Client: The target is a BolA family transcriptional regulator: MATTPELIHGYISAGLECTHLDVKGDGHHFEAVIVSPAFAGKRPIQRHQIVYAALGDRMREEIHALSMKTLTPEEFGG

The starting antibody Fv, with heavy and light chains each numbered sequentially: VH: QVQLQESGAEVMKPGASVKISCKATGYTFFDYSIEWMKQRPGGGLEYIGEIDPEEGKTYYNEKFKGKATFTADTSSNTAYMQLSSLTSEDSAVYYCARLDGLREYWGQGTTLTVSS VL: DIELTQSPATLSVTPGDSVSLSCRASQSVKRFLHWYQQKSHEPPRLLIKYASTLVSGIPSRFSGSGSGTDFTLSINSVETEDFGMYFCGQTLGDPMTFGGGTKLEIK

Modelled complex:
């Protein structure tokens, strides 16, 4: 089945504590703004890998164009 | 189609400096970090560090601080690694890579030979 | 630095054999362990990410298992194009580190 922003949102929120999560996309290209305390002390690539780990095998088939902004709550709201 | 195209092979003398380029096409360069790797003949990979082109933020593996310097030119979508004070220990193939995302993309490798 | 120890160093097999390659980490990397194949004069090719996630376009005869410190790459019914070097790499710790590799060669 084709992946939707709603499915990605559900997968991320189930596998990662988020204080803010917004996912948009057209079925092949997705953009996400992800805010989590789990990103504290992590470099951007480490933060992205935390998200990819939460997505697991679901990344294999449909999500090859996911743009992410990965922020701590402090970075998002100050 | 994402491509990372590295500059050509280099033969250098000890004590010199060299600058290796990595031109990115097929994606929004500003949005992704570029990682740099070293591989000696018959050896495994060593992570040198990375640059985030958005603000020019860099991270260096402690082993390579003082040896490697990263820059990026967003107008040409090109990342650079400079290696200074070359020794025979710097002879290796150097890769740039974009490791982020579902797919990884690697440059073709730049062979550096340092000899007297 | 997190050390990754691969074994065996060399594995000689006949096409059609099934094989397992080991990667052990000096401390837990959770599931942030990835497997690469590398042919001569080519960059590494990602096969498996996050311990067990098969990369799109990689044949299903490749699979990965493990978590924490002990990881396995399995190749079911080796084909001639599978001969080459295999590396594990971890991305949990700083810096990222790689194993020394296992050479898969024809018997």
């Amino acid at each position: 089945m084709a992946t939707t922003p709603e499915l990605i949102h559900g997968y991320i929120s189930a596998g990662l504590e988020c204080t803010h999560l917004d996912v948009k996309g057209d079925g092949h290209h997705f953009e996400a703004v992800i805010v989590s305390p789990a990103f504290a002390g992590k470099r951007p690539i480490q933060r992205h890998q935390i998200v990819y780990a939460a997505l697991g095998d679901r990344m294999r088939e449909e999500i090859h164009a996911l743009s992410m902004k990965t922020l701590t709550p402090e970075e998002f709201g100050g | 189609q994402v491509q990372l195209q590295e500059s050509g092979a280099e033969v250098m003398k000890p004590g010199a400096s060299v600058k290796i380029s990595c031109k990115a096409t097929g994606y929004t360069f500003f949005d992704y970090s570029i990682e740099w790797m070293k591989q000696r003949p018959g050896g495994g990979l060593e992570y040198i560090g990375e640059i985030d082109p958005e603000e020019g933020k860099t991270y260096y593996n402690e082993k390579f601080k003082g040896k490697a310097t990263f820059t990026a030119d967003t107008s040409s979508n090109t990342a650079y690694m400079q290696l200074s004070s070359l020794t025979s220990e710097d002879s290796a193939v150097y890769y740039c890579a974009r490791l982020d995302g579902l797919r990884e993309y690697w440059g073709q490798g730049t062979t550096l030979t340092v000899s007297s | 630095d997190i050390e990754l120890t691969q074994s065996p160093a060399t594995l000689s097999v006949t096409p059609g054999d099934s094989v397992s390659l080991s990667c052990r980490a000096s401390q837990s990397v959770k599931r942030f362990l990835h497997w690469y194949q590398q042919k001569s004069h080519e960059p590494p090719r990602l096969l498996i990410k996050y311990a067990s996630t098969l990369v799109s376009g990689i044949p299903s005869r490749f699979s990965g298992s493990g978590s924490g410190t002990d990881f396995t790459l399995s190749i079911n019914s080796v084909e001639t194009e599978d001969f080459g070097m295999y590396f594990c790499g971890q991305t949990l710790g700083d810096p990222m580190t790689f194993g020394g590799g296992t050479k898969l060669e024809i018997k």

Consultant: All structures and binding outcomes here are computed, not measured.

Client: The first round puts leucine in place of light Asp94, which salt-bridges target Arg43 and hydrogen-bonds to Gln46. Is predicted binding stronger or weaker?

Consultant: Weaker, with no reliable pose. Leucine can make neither polar link, which probably explains the loss.

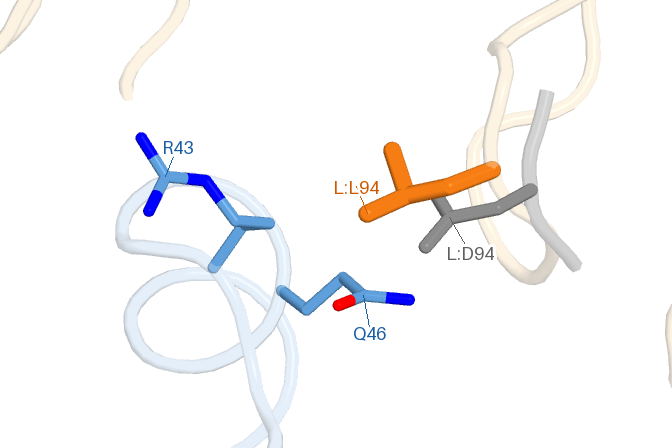
Leucine in place of light Asp94 near target Arg43 and Gln46, with the old side chain gray, the new orange and the target's residues blue. Only one of the repeated predictions is pictured each time, with dashes for its possible hydrogen bonds; some don't hold up in repeat predictions, and the text doesn't count them.

Client: Next comes lysine in place of heavy Leu102, which rests on target Met59, Ile63 and His64. Light Thr53 and Asp94 become serine and light Leu92 isoleucine; Thr53 and Leu92 only graze the target. Is modelled binding impaired?

Consultant: Yes, and the pose is uncertain. Putting charge on a largely hydrophobic patch could hurt, as could losing Asp94.

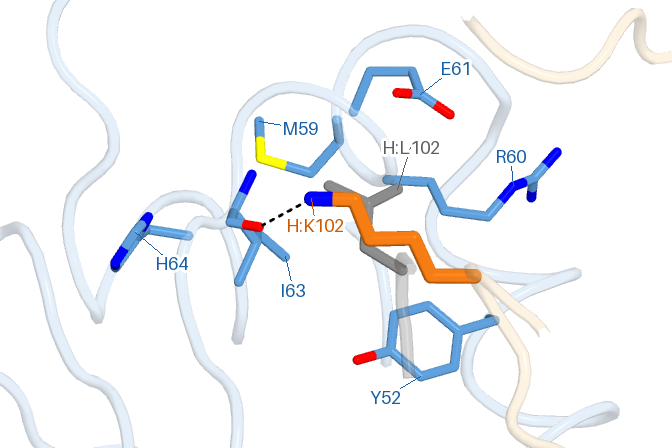
Lysine in place of heavy Leu102, with target Met59, Ile63 and His64.

Client: Does arginine in place of heavy Tyr59, which lies against target Arg43, raise predicted binding?

Consultant: It lowers it. No dependable pose emerges, but the aromatic ring is plausibly a better neighbour for Arg43 than another positive charge.

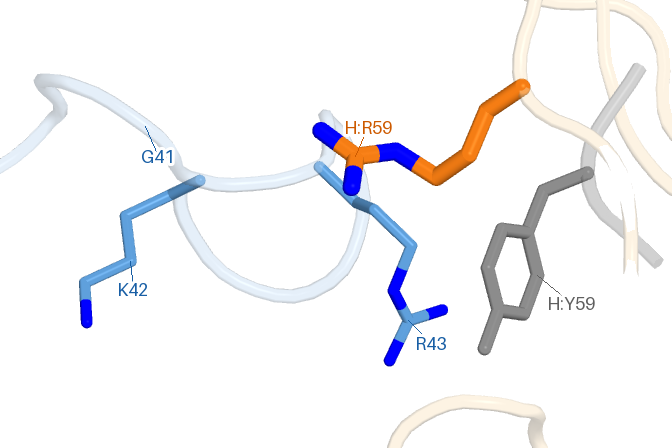
Arginine in place of heavy Tyr59, beside target Arg43.

Client: What is expected from lysine in place of heavy Glu50, a salt-bridge partner of target Arg43?

Consultant: Probably greatly diminished binding. The placement is unresolved, though reversing the charge presumably turns attraction into repulsion.

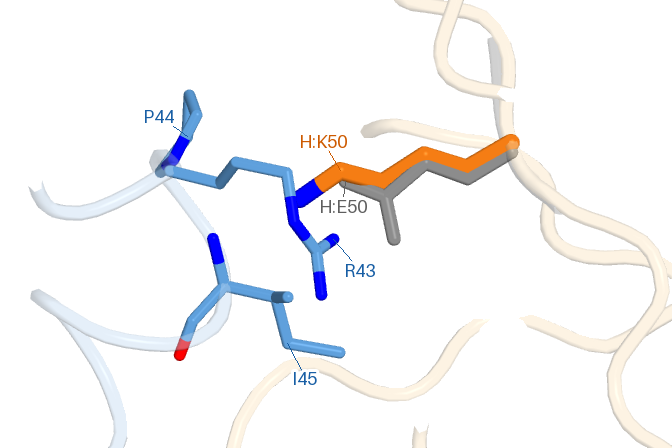
Lysine in place of heavy Glu50, overlaid on the earlier pose near target Arg43.

Client: Now tyrosine goes in place of light Phe32, which covers target Gln49, Ile50 and Ala53, and of heavy Leu99, which touches Ile45. Light Asp94 becomes glutamate, and heavy Glu55, without steady contacts, serine. Stronger or weaker in the prediction?

Consultant: Weaker, without a trustworthy pose. Three contacting side chains grow at once and may crowd the interface, but none can be singled out.

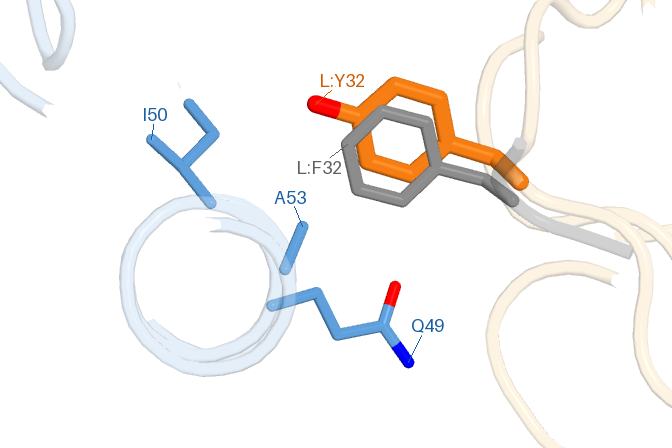
Tyrosine in place of light Phe32, overlaid on the earlier pose with target Gln49, Ile50 and Ala53.

Client: Take phenylalanine in place of light Thr91, which hydrogen-bonds to target Gln49, and aspartate in place of heavy Leu99. Heavy Lys57 becomes arginine and heavy Glu104 glutamine, neither having steady contacts. Is computed binding impaired?

Consultant: Yes. The pose is unclear, so the cause is too, though aspartate seems a poor partner for the target's hydrophobic Ile45.

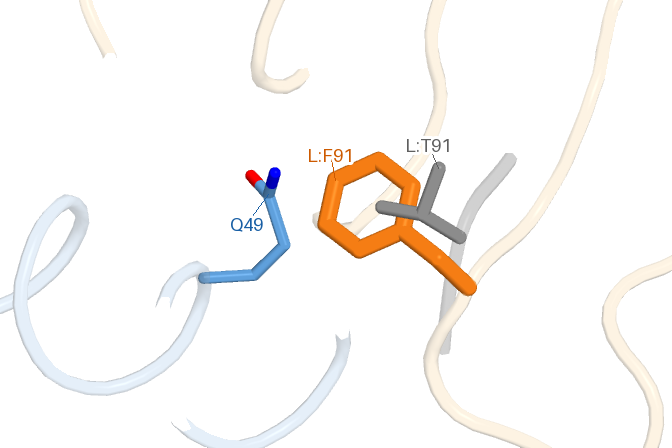
Phenylalanine in place of light Thr91, by target Gln49.

Client: This round has histidine in place of light Phe32 and glutamate in place of heavy Tyr59. Light Met96, which brushes target Ile45, becomes tyrosine, and heavy Asp31, without steady contacts, asparagine. Does that raise predicted binding?

Consultant: No, it lowers it and leaves the pose unsettled. Both charges have now fared poorly at heavy position 59, suggesting the ring matters, although glutamate is not tested alone.

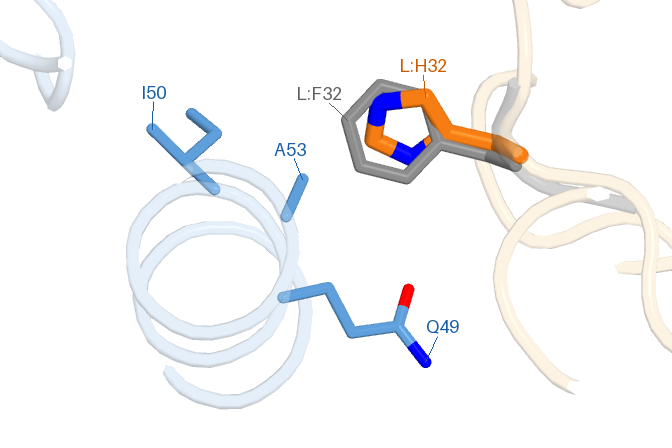
Histidine in place of light Phe32, overlaid on the earlier pose with target Gln49, Ile50 and Ala53.

Client: What about lysine in place of light Tyr50, which packs against target Gln49 and Tyr52? Light Ser52, just reaching target Asp57, becomes aspartate, light Asp94 serine and heavy Asp31 asparagine.

Consultant: Probably diminished binding, with no firm pose. Lost aromatic packing, repulsion from Asp57 and the missing Asp94 could each contribute.

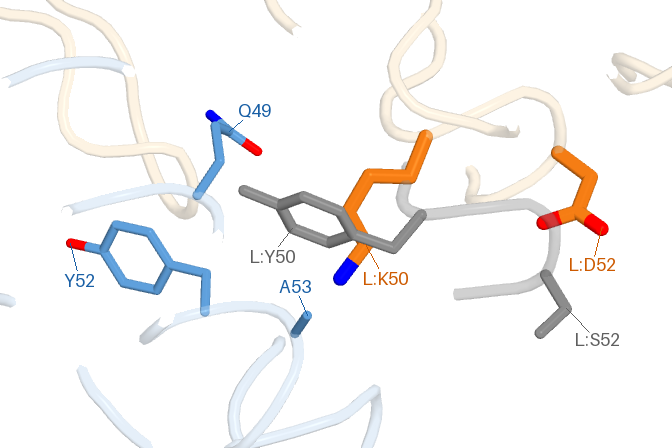
Lysine in place of light Tyr50 and aspartate in place of light Ser52, with target Gln49, Tyr52 and Ala53.

Client: Next is alanine in place of heavy Asp100, which hydrogen-bonds to target His48. Heavy Leu99 becomes tyrosine, light Phe32 leucine and light Tyr50 tryptophan. Is the prediction stronger or weaker?

Consultant: Weaker, and the pose is doubtful. Alanine cannot keep that side-chain bond, but the three reshaped packing residues may matter as much.

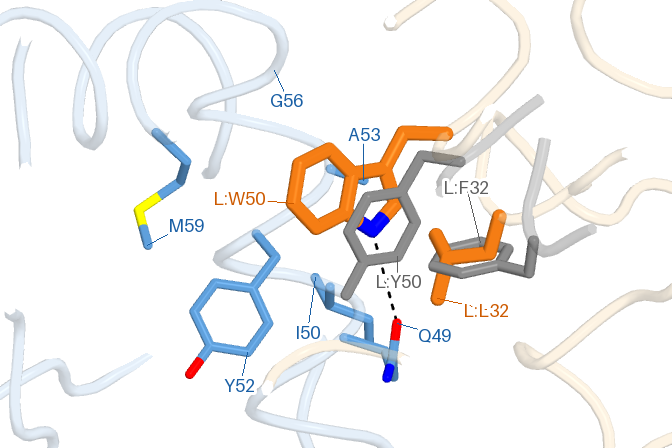
Tryptophan in place of light Tyr50 and leucine in place of light Phe32, with target Gln49, Ile50, Tyr52 and Ala53.

Client: Is modelled binding impaired by alanine in place of light Phe32 alone?

Consultant: Yes, again without a reliable pose. A methyl group probably cannot cover target Gln49, Ile50 and Ala53 as the ring does.

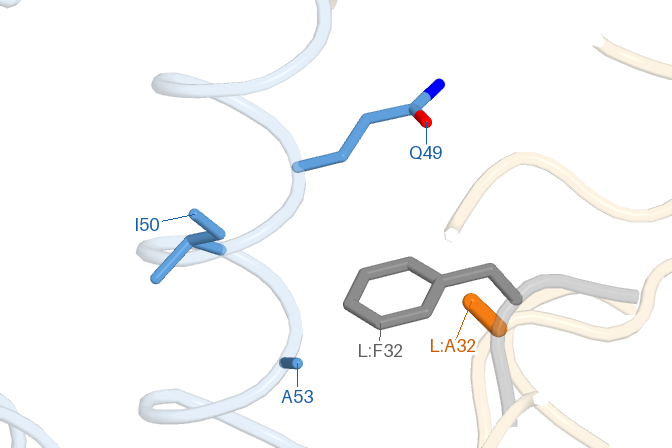
Alanine in place of light Phe32, facing target Gln49, Ile50 and Ala53.

Client: Does leucine in place of light Thr91, the hydrogen-bond partner of target Gln49, raise predicted binding?

Consultant: It does, greatly, and this becomes the running best. Leucine only skims target Gln46 and Gln49, but light His34 and Tyr50 now hydrogen-bond to Gln49, and light Leu92 packs against Gln46. Heavy Gly101 loses its backbone bond to target Tyr52. The gain seems to come from the neighbours settling differently.

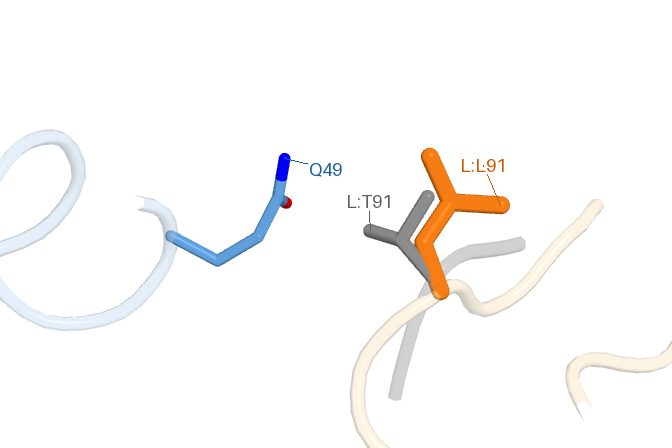
Leucine in place of light Thr91, next to target Gln49.

Client: On that design, threonine goes in place of light Leu91, and aspartate in place of light Leu92, which touches target Gln46 and Ile50. Light Pro95 becomes aspartate and heavy Arg103 phenylalanine; neither has steady contacts. What is expected?

Consultant: Probably improved binding, making this the running best. Light Thr91 hydrogen-bonds to Gln49 through backbone and side chain, while light His34 and Tyr50 lose their bonds to it. Light Asp94 trades its salt bridge with target Arg43 for a backbone hydrogen bond. Asp92 makes only glancing contact, and the other two new residues nothing steady. Added negative charge may suit the area around Arg43, but no change is isolated.

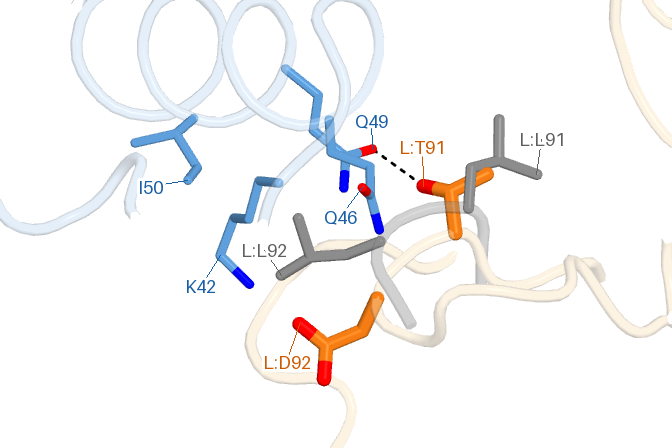
Aspartate in place of light Leu92 and threonine in place of light Leu91, with target Gln46, Gln49 and Ile50.

Client: And arginine in place of heavy Phe103, which has no steady contact: stronger or weaker predicted binding?

Consultant: Stronger, so it is carried forward. Arginine has no steady contact either, yet light Tyr50 now lies against target Arg60 and light Ser52 hydrogen-bonds to Asp57, although light Arg31 comes near the like-charged Arg60. The effect is presumably indirect.

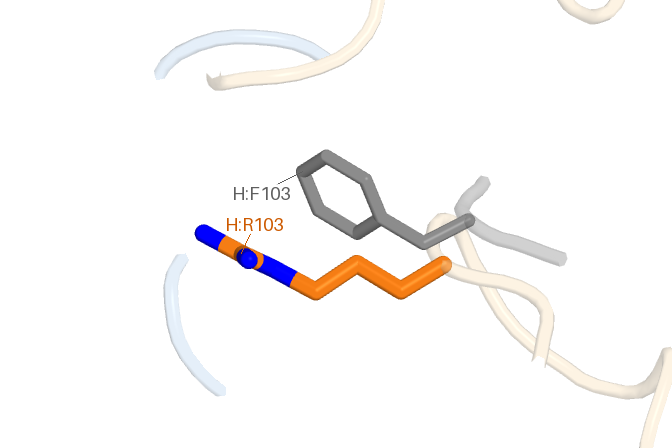
Arginine in place of heavy Phe103, with no target residue close enough to show.

Client: Heavy Asp100 now packs against target Ile45 and His48 and hydrogen-bonds to His48. Is computed binding impaired by glutamate in its place?

Consultant: Yes, severely. Glutamate keeps those contacts and adds a hydrogen bond to target Tyr52, but heavy Leu102 comes off Tyr52 and light Ser52 loses Asp57. The extra length probably displaces its neighbours.

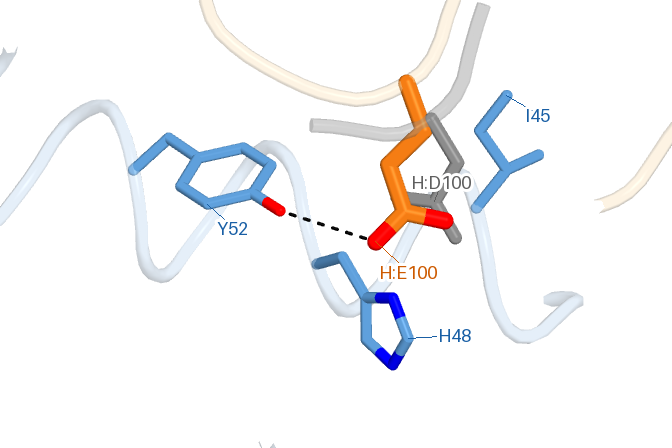
Glutamate in place of heavy Asp100, with target Ile45, His48 and Tyr52.

Client: Consider methionine in place of light Tyr50, now against target Gln49, Tyr52 and Arg60, and threonine in place of light Asp94, bonded to Arg43 and Gln46. Heavy Gly101, grazing target Tyr52, becomes asparagine, and light Leu54, grazing Glu61, valine. Does this raise predicted binding?

Consultant: No, it lowers it sharply. Methionine touches target Gln49 and Ala53 but leaves Tyr52 and Arg60, and threonine loses Gln46. Heavy Asn101 presses against Tyr52, while heavy Asp100 loses its bond to His48. These losses apparently outweigh the new contacts, though the blame cannot be divided.

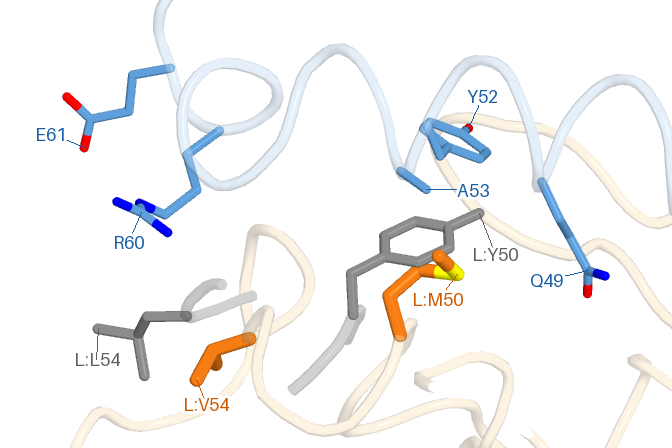
Methionine in place of light Tyr50 and valine in place of light Leu54, with target Gln49, Tyr52, Arg60 and Glu61.

Client: Which design is best overall?

Consultant: The one that restores heavy Arg103: VH: QVQLQESGAEVMKPGASVKISCKATGYTFFDYSIEWMKQRPGGGLEYIGEIDPEEGKTYYNEKFKGKATFTADTSSNTAYMQLSSLTSEDSAVYYCARLDGLREYWGQGTTLTVSS VL: DIELTQSPATLSVTPGDSVSLSCRASQSVKRFLHWYQQKSHEPPRLLIKYASTLVSGIPSRFSGSGSGTDFTLSINSVETEDFGMYFCGQTDGDDMTFGGGTKLEIK

It has a confidently modelled interface and far better predicted binding than the start. It differs only by aspartate in place of light Leu92 and Pro95, a pair never tested apart.

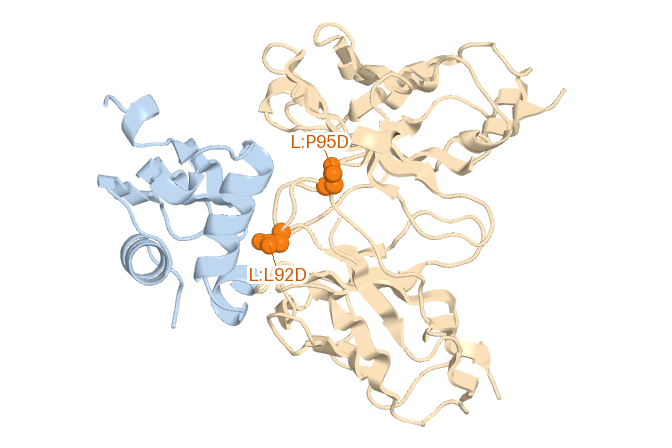
The final complex, target pale blue and binder pale orange, with side chains that differ from the start as orange spheres.

Client: What does this target want from a binder?

Consultant: The predictions favor acidic and aromatic partners around target Arg43: heavy Glu50, Tyr47 and Tyr59, plus light Asp94, which also holds Gln46. Target His48 suits the short acid of heavy Asp100. The helical face from Gln49 to Arg60 suits the rings of light Phe32 and Tyr50, along with heavy Leu102. Target Gln49 takes a hydrogen bond from light Thr91, though leucine also works there. Light Arg31, Ser52 and Thr53 supply polar partners for target Asp57.

The predictions favor keeping the light aspartates at 92 and 95 together with heavy Arg103, even though these make little direct contact. They argue against positive charge facing Arg43, lengthening heavy Asp100, shrinking light Phe32 or making light Asp94 hydrophobic.